# Fitting a nanobody to a Pseudomonas DUF3630 protein

The target is a DUF3630 domain-containing protein from Pseudomonas, or possibly one domain of it.

Target sequence: MLTIEISEIADWKYFESVAQVLEEGLGGYWKVRNDGLDQRYWDLAVGEQTLTLHLEHYLGISVLIPDNADETAQRVHMLLNVSRSLRG

The binder is a nanobody of 122 residues, numbered sequentially rather than by an antibody scheme.

Starting sequence: QWQLVESGGGLVQAGGSLRLSCTASGFTVSSYPMGWYRQTAGNEREWVAFISRDGSTNYADSVKGRFTISRDNAKNTVYLQMNSLKPEDTAVYYCATLERKSPTTYDYKAYWGQGTPVTVSS

Co-folded model of the target and the binder:
Amino acid sequence: MLTIEISEIADWKYFESVAQVLEEGLGGYWKVRNDGLDQRYWDLAVGEQTLTLHLEHYLGISVLIPDNADETAQRVHMLLNVSRSLRG
Amino acid sequence: QWQLVESGGGLVQAGGSLRLSCTASGFTVSSYPMGWYRQTAGNEREWVAFISRDGSTNYADSVKGRFTISRDNAKNTVYLQMNSLKPEDTAVYYCATLERKSPTTYDYKAYWGQGTPVTVSS
Repeated sequence: MLTIEISEIADWKYFESVAQVLEEGLGGYWKVRNDGLDQRYWDLAVGEQTLTLHLEHYLGISVLIPDNADETAQRVHMLLNVSRSLRG
Repeated sequence: QWQLVESGGGLVQAGGSLRLSCTASGFTVSSYPMGWYRQTAGNEREWVAFISRDGSTNYADSVKGRFTISRDNAKNTVYLQMNSLKPEDTAVYYCATLERKSPTTYDYKAYWGQGTPVTVSS
């Protein structure tokens, strides 16, 4: 599993904005949405791959990607880091 | 070494069409996912469309059905065909890709074109 750190801040509204961008950009659908007291685990099905958008109170927001999903990881970086992390 | 150059932007009436071009040098466009983005003043860049290495495409909901991304490998060029243009499509349009920096890590370097401005008048 590859982990892409999106934010150090566990902002629930930002989490939902990220979820929308991932769904649109990868063309998947949310097959699991688990919301706890201080955690969120949403699973996005993209073809035969599953990505997890994760929010945890002390860790912030991250995306978990299967190791065999190189191009998907690249596209996630392009989608989520357009203005800041995609800078060279 | 890697370079992206956008062209084709301009002024167009609402309901009109434009085709943007993104010509790459230093790499082959079919070897990397390629994206179009747009930016309005005072806002962050917004993703518009992707074309994957295998040629599959994805679009932001705001442009689905109106915009088409495509690729001409012989010209090493990616296109964005924009139809049924609306004033809210007014932006500077950029193409981009990522270079993987290491075969053993997921480190990427981003490459952007200079941008091509599009103005859609009502």

The site centers on a target helix running from Asp70 to Val82, which presents polar Glu71, Gln74 and Arg75 alongside hydrophobic Met78 and Leu79. Nearby loops, strands and a helical stretch around Glu24 complete it. Every structure and binding effect here is computed, and none is measured.

## Round 1: Y59A/L98H

The binder's Leu98, in CDR3, rests against target Gln74, His77 and Met78, and its backbone hydrogen-bonds to Gln74. Tyr59, in CDR2, grazes target Glu24. What happens with alanine at 59 and histidine at 98?

The variant is far inferior to the start by the score. It has no reliable modelled placement, and neither change can be blamed alone.

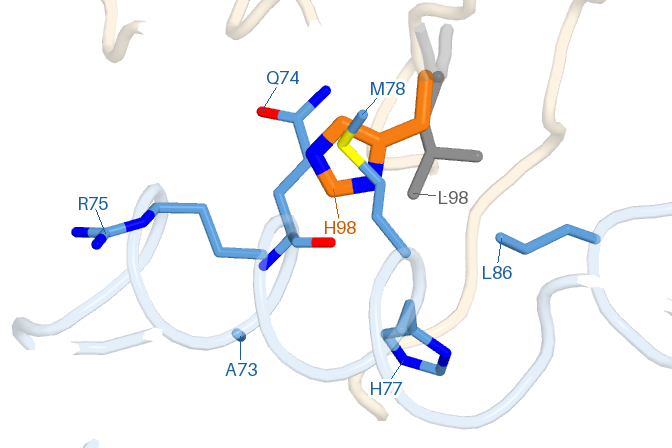
L98H is overlaid on the earlier pose, with the old side chain gray, the new one orange, and target residues including Gln74, His77 and Met78 blue. Only one of the repeated predictions is pictured each time, with dashes for its possible hydrogen bonds; only those that persist from model to model count as bonds in the text.

## Round 2: S52A/L98G

Ser52, in CDR2, brushes target Glu71 and Arg75. Suppose it becomes alanine while Leu98, against target Met78, becomes glycine?

The pair is predicted to destabilize the complex greatly, leaving its geometry uncertain. Glycine may loosen CDR3, though the lost serine hydroxyl could also matter.

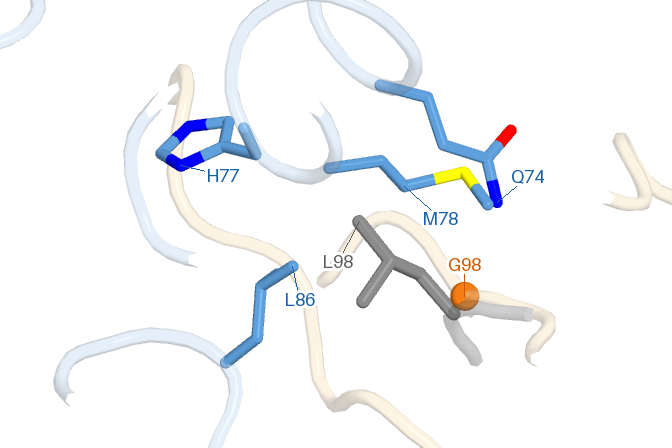
L98G is overlaid on the earlier pose beside target Gln74, His77 and Met78.

## Round 3: Y32H/L98H

Tyr32, in CDR1, just reaches target Gln74, which Leu98 also contacts. How does histidine fare at both positions?

By the score it is far inferior, and no dependable contacts emerge. Sharing L98H with round 1 suggests that a polar ring fits poorly there, without proving it.

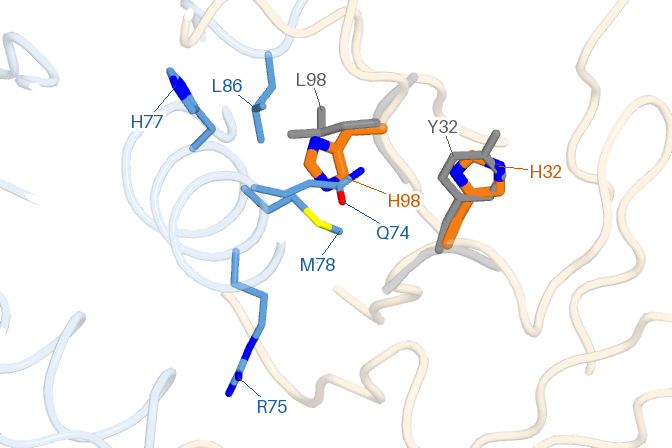
Y32H/L98H is overlaid on the earlier pose near target Gln74 and Met78.

## Round 4: Y59N/Y108R

Tyr108, in CDR3, lies against target Gln74 and His77, while Tyr59 skims target Glu24. Can arginine at 108 and asparagine at 59 replace these rings?

Together they are predicted to destabilize the complex severely. The new contacts are unresolved, but losing the better-engaged ring at 108 seems the likelier cost.

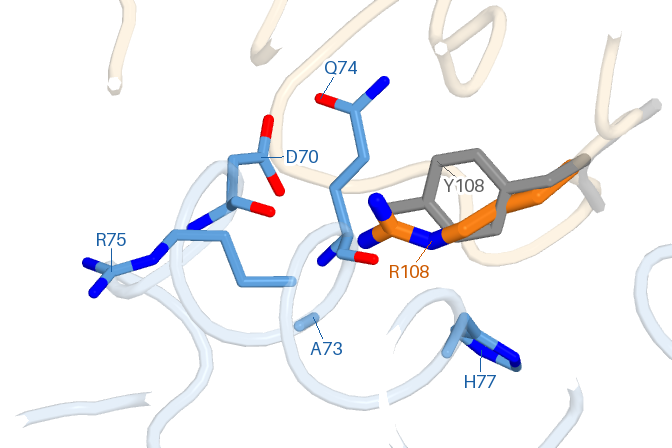
Y108R is overlaid on the earlier pose beside target Asp70, Gln74 and His77.

## Round 5: R100N

Arg100, in CDR3, forms a salt bridge with target Asp70. What does asparagine do in its place?

This change alone is far inferior by the score. No trustworthy placement results, but a short, neutral amide cannot supply that charge pair, which probably explains the loss.

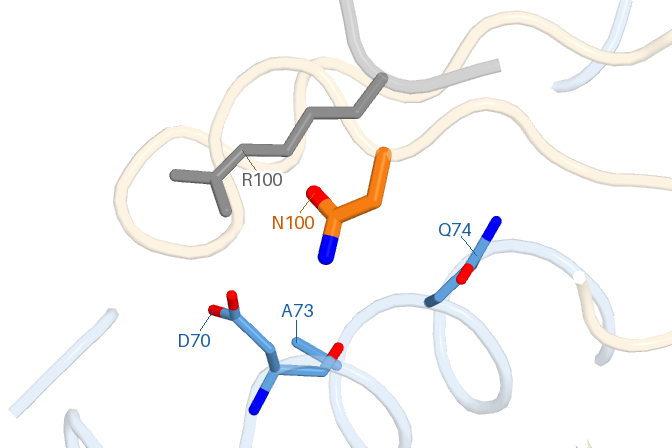
R100N is overlaid on the earlier pose near target Asp70, Ala73 and Gln74.

## Round 6: Y59T/L98R

The binder's Tyr59 sits lightly by target Glu24, and its Leu98 meets target Gln74, His77 and Met78. What about threonine and arginine, respectively?

Strong destabilization is predicted, with no clear binding arrangement. Burying a long, charged side chain beside Met78 may be costly, although Y59T could contribute.

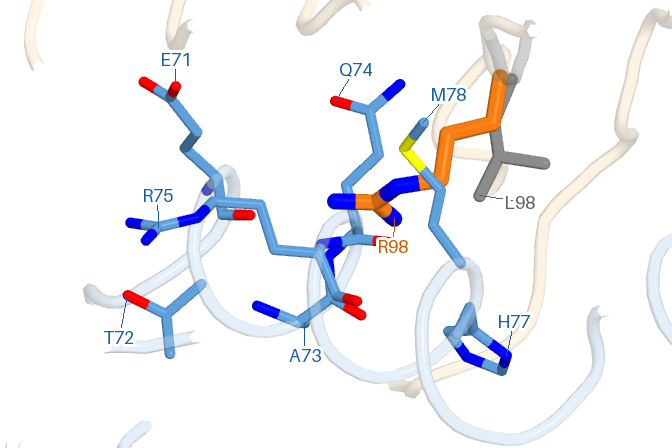
L98R is overlaid on the earlier pose among target Gln74, His77 and Met78.

## Round 7: F50E

Phe50, in CDR2, covers target Arg75, Met78 and Leu79. How does glutamate suit this mixture of positive and hydrophobic neighbors?

It is far inferior by the score, and its position is uncertain. Any attraction to Arg75 presumably fails to repay the loss of hydrophobic cover.

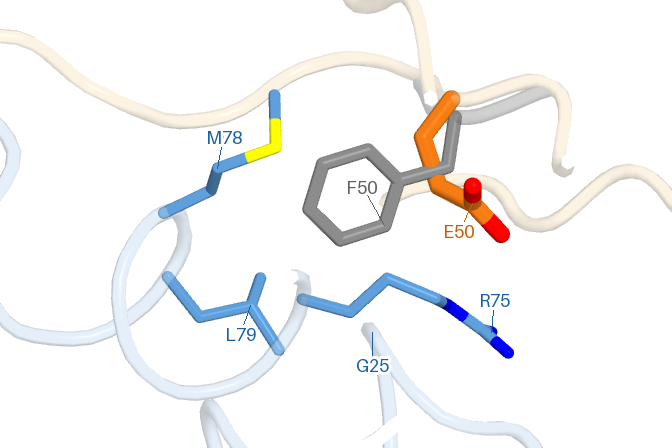
F50E is overlaid on the earlier pose facing target Arg75, Met78 and Leu79.

## Round 8: P33Y

Pro33, in CDR1, nestles against target Glu71, Gln74, Arg75 and Met78. What follows if it becomes tyrosine?

The change is predicted to destabilize the complex sharply. No reliable contacts can be read, but the large ring may lack room so close to the helix.

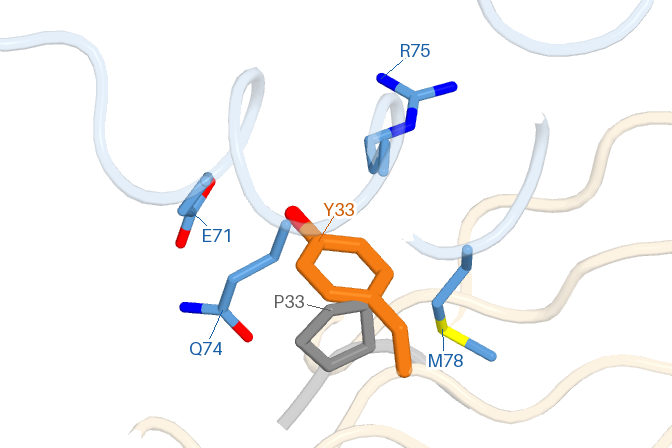
P33Y is shown with target Glu71, Gln74, Arg75 and Met78.

## Round 9: F50S

The binder's Phe50 spreads its ring over target Arg75, Met78 and Leu79. Can a small, neutral serine serve instead?

Serine is inferior by the score, though less drastically than glutamate. Its placement is also unsettled, and a plausible reading is that it loses the packing without adding a buried charge.

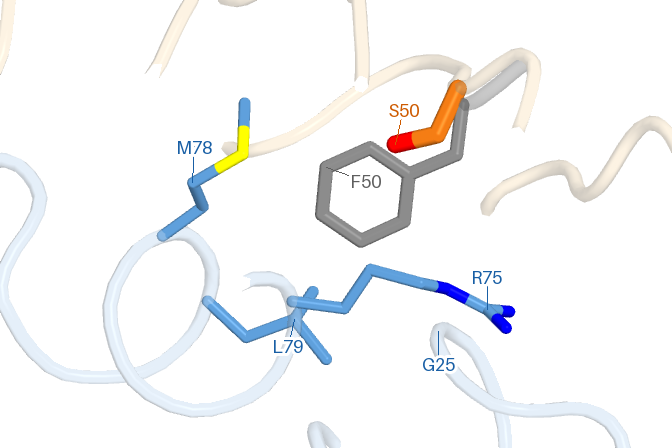
F50S is overlaid on the earlier pose beside target Arg75, Met78 and Leu79.

## Round 10: Y59G/L98K

Glycine replaces the binder's Tyr59, at the edge of target Glu24, and lysine replaces its Leu98, against target His77 and Met78. Which way does the prediction move?

It moves toward a much less stable complex, without a definite pose. As with arginine, length and charge at 98 are suspect, but again the effect is not isolated.

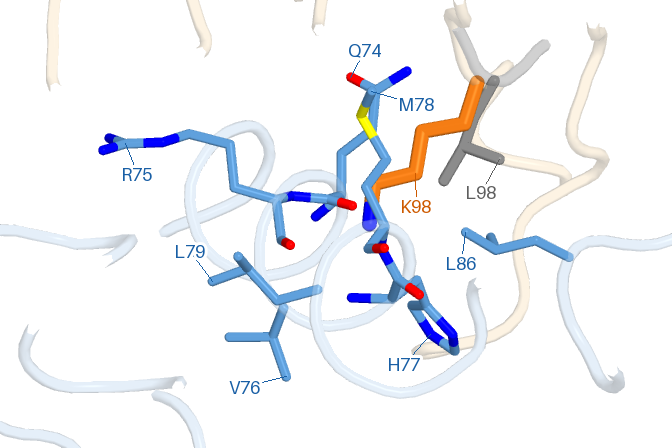
L98K is overlaid on the earlier pose near target Gln74, His77 and Met78.

## Round 11: P33K/A110W

The binder's Pro33 meets the target helix around Gln74 and Arg75, whereas Ala110, in CDR3, makes no consistent contact. What do lysine at 33 and tryptophan at 110 bring?

The pair is inferior by the score and cannot be placed reliably. Lysine may crowd or repel Arg75, while tryptophan's role is unknown.

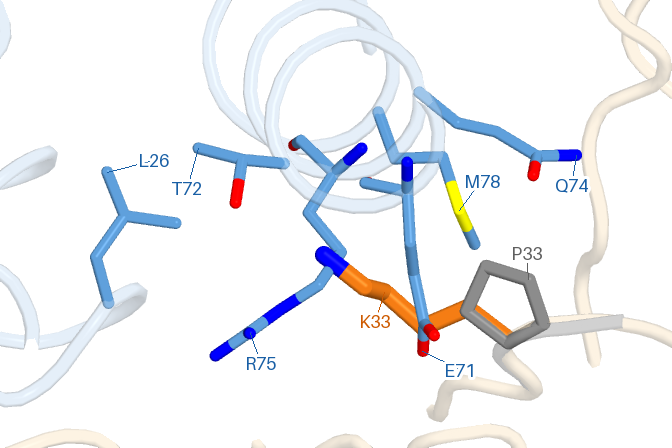
P33K is overlaid on the earlier pose beside target Glu71, Gln74 and Arg75.

## Round 12: L98A/Y106P

Tyr106, in CDR3, touches target Leu2, Asp70 and Ala73, hydrogen-bonding to Asp70 and the Asp67 backbone. What if it becomes proline while Leu98, against target Met78, becomes alanine?

A large destabilization is predicted, with contacts left unresolved. Proline lacks both the aromatic ring and the hydroxyl and may reshape the loop, though the two changes cannot be separated.

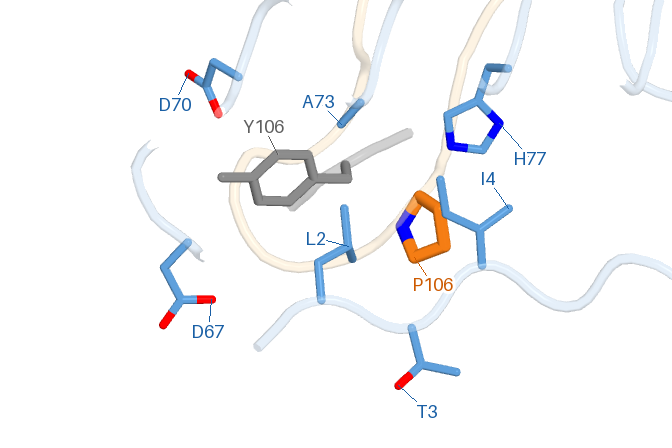
Y106P is overlaid on the earlier pose near target Leu2, Asp67, Asp70 and Ala73.

## Round 13: L98F

The binder's Leu98 adjoins target Gln74, His77 and Met78. How does phenylalanine, also hydrophobic, compare?

It is far inferior by the score and yields no convincing pose. Hydrophobicity is evidently not enough, and the rigid ring may be too bulky.

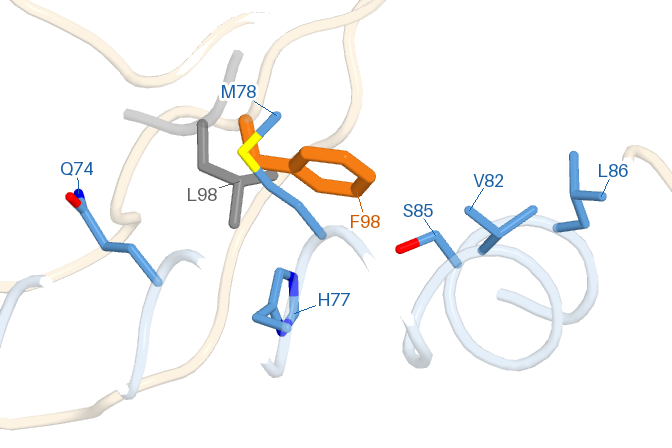
L98F is shown with target Gln74, His77, Met78 and Val82.

## Round 14: F50Y/Y106H

The binder's Phe50 lies over target Met78 and Leu79, and its Tyr106 hydrogen-bonds to target Asp67 and Asp70. What comes of tyrosine at 50 and histidine at 106, both still aromatic?

They are predicted to destabilize the complex heavily, and the geometry is unclear. The added hydroxyl may be poorly accommodated, or histidine may fall short of tyrosine's partners.

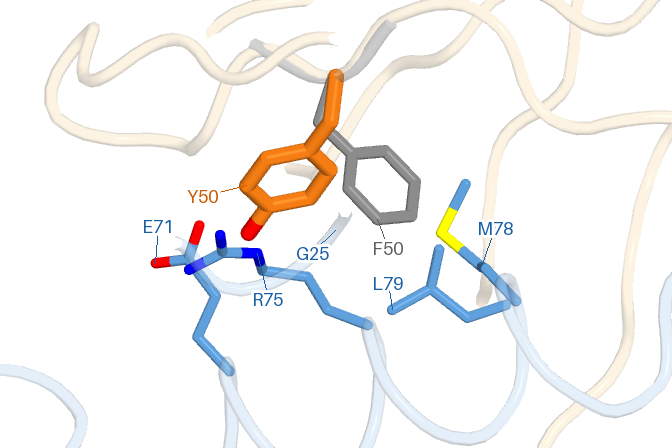
F50Y is overlaid on the earlier pose facing target Arg75, Met78 and Leu79.

## Round 15: P33D

The start is still the best design so far, with Pro33 against target Glu71, Gln74, Arg75 and Met78. What does aspartate do here?

It is superior by the score, so P33D is carried forward. Asp33 only grazes Arg75 and Met78, and the binder's Arg53 loses its packing and backbone hydrogen bond with Glu71. These thinner contacts do not explain the gain.

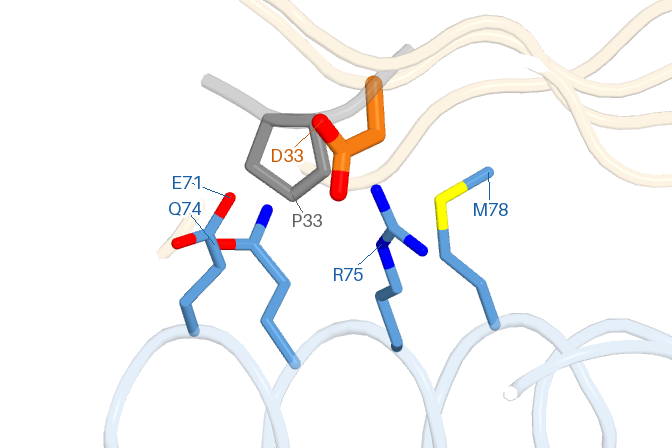
P33D is shown with target Glu71, Gln74, Arg75 and Met78.

## Round 16: L98P/Y108F

In the best design so far, Leu98 contacts target His77, Met78 and Val82, and Tyr108 contacts target Gln74 and His77. How do proline at 98 and phenylalanine at 108 fare?

By the score they are far inferior, with no secure placement. Proline may distort the CDR3 backbone, though the missing hydroxyl at 108 could also count.

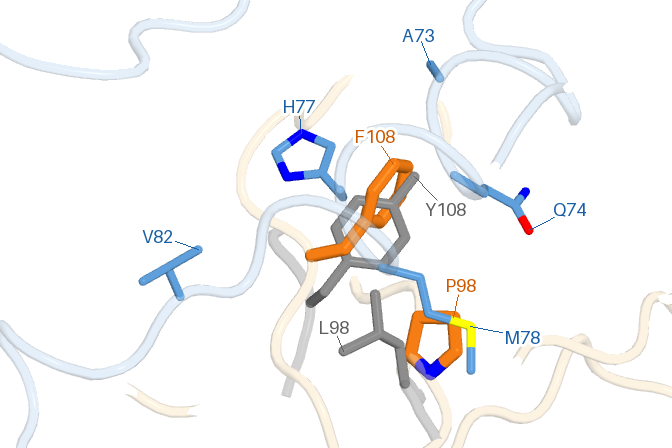
L98P/Y108F is shown with target Gln74, His77, Met78 and Val82.

## Round 17: L98A/Y106P

With Asp33 present, the binder's Tyr106 touches target Leu2 and Ala73 and hydrogen-bonds to Asp70, while its Leu98 meets target His77, Met78 and Val82. What does the pair from round 12 do on this background?

Once more it is predicted to destabilize the complex greatly, leaving the pose in doubt. Losing the tyrosine remains a plausible cause.

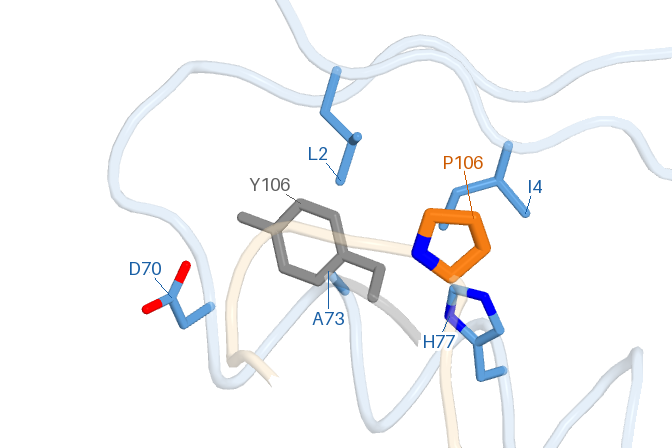
Y106P is overlaid on the earlier pose beside target Leu2, Asp70 and Ala73.

## Round 18: D33T/L98A

The binder's Asp33 makes faint contact with target Arg75 and Met78, and its Leu98 leans on target His77, Met78 and Val82. What happens with threonine at 33 and alanine at 98?

The pair is predicted to stabilize the complex greatly, and both changes are kept. Thr33 hydrogen-bonds to Glu71 and rests on Arg75, Ala98 touches Met78, and both backbones hydrogen-bond to target Gln74. Elsewhere in the binder, Arg53 regains its contacts with Glu71 and Thr97 gains a hydrogen bond to Gln74.

Compact side chains may let the loops settle against the helix, though neither change earns the credit alone. Alanine's acceptance here also points toward Y106P as the trouble in rounds 12 and 17.

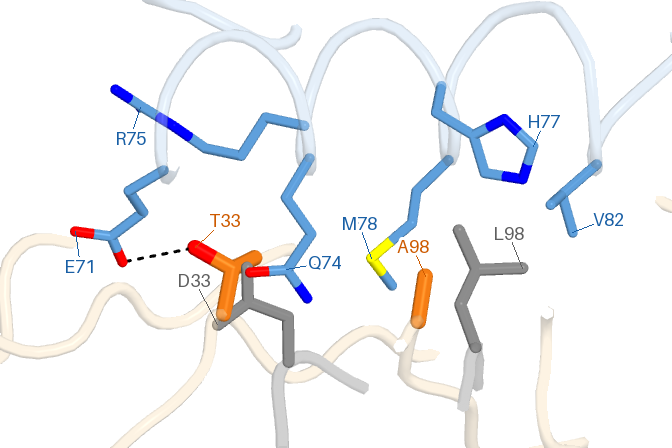
D33T/L98A is shown with target Glu71, Gln74, Arg75 and Met78.

## What this target wants from a binder

The best design overall comes from round 18 and differs from the start by P33T/L98A. It is far superior to the start by the score, and its interface is predicted with moderate confidence.

Final sequence: QWQLVESGGGLVQAGGSLRLSCTASGFTVSSYTMGWYRQTAGNEREWVAFISRDGSTNYADSVKGRFTISRDNAKNTVYLQMNSLKPEDTAVYYCATAERKSPTTYDYKAYWGQGTPVTVSS

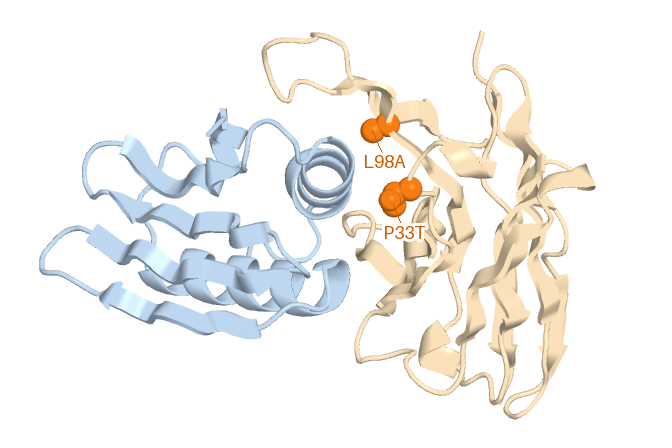
The final complex is shown with the target pale blue, the binder pale orange and the P33T/L98A side chains as orange spheres.

The predictions favor compact binder residues facing target Glu71, Gln74 and Met78, best supplied here by hydrogen-bonding Thr33 together with Ala98. They also favor a hydrophobic ring at 50 over target Met78 and Leu79, and a long, positive side chain at 100 for target Asp70. Tyr106 and Tyr108 combine ring packing with hydrogen bonds and appear worth keeping, although each changes only in pairs.

The modelled framework contributes too, untested by any change: Tyr37, Trp47 and Trp112 cover the target around Met78, Leu79 and Val82, and Glu44 pairs with target Arg84.

The predictions argue against bulky rings at 33 or 98, glutamate or serine at 50, and asparagine at 100. Less directly, they discourage long, positive side chains at 33 or 98, glycine or proline at 98, and proline at 106.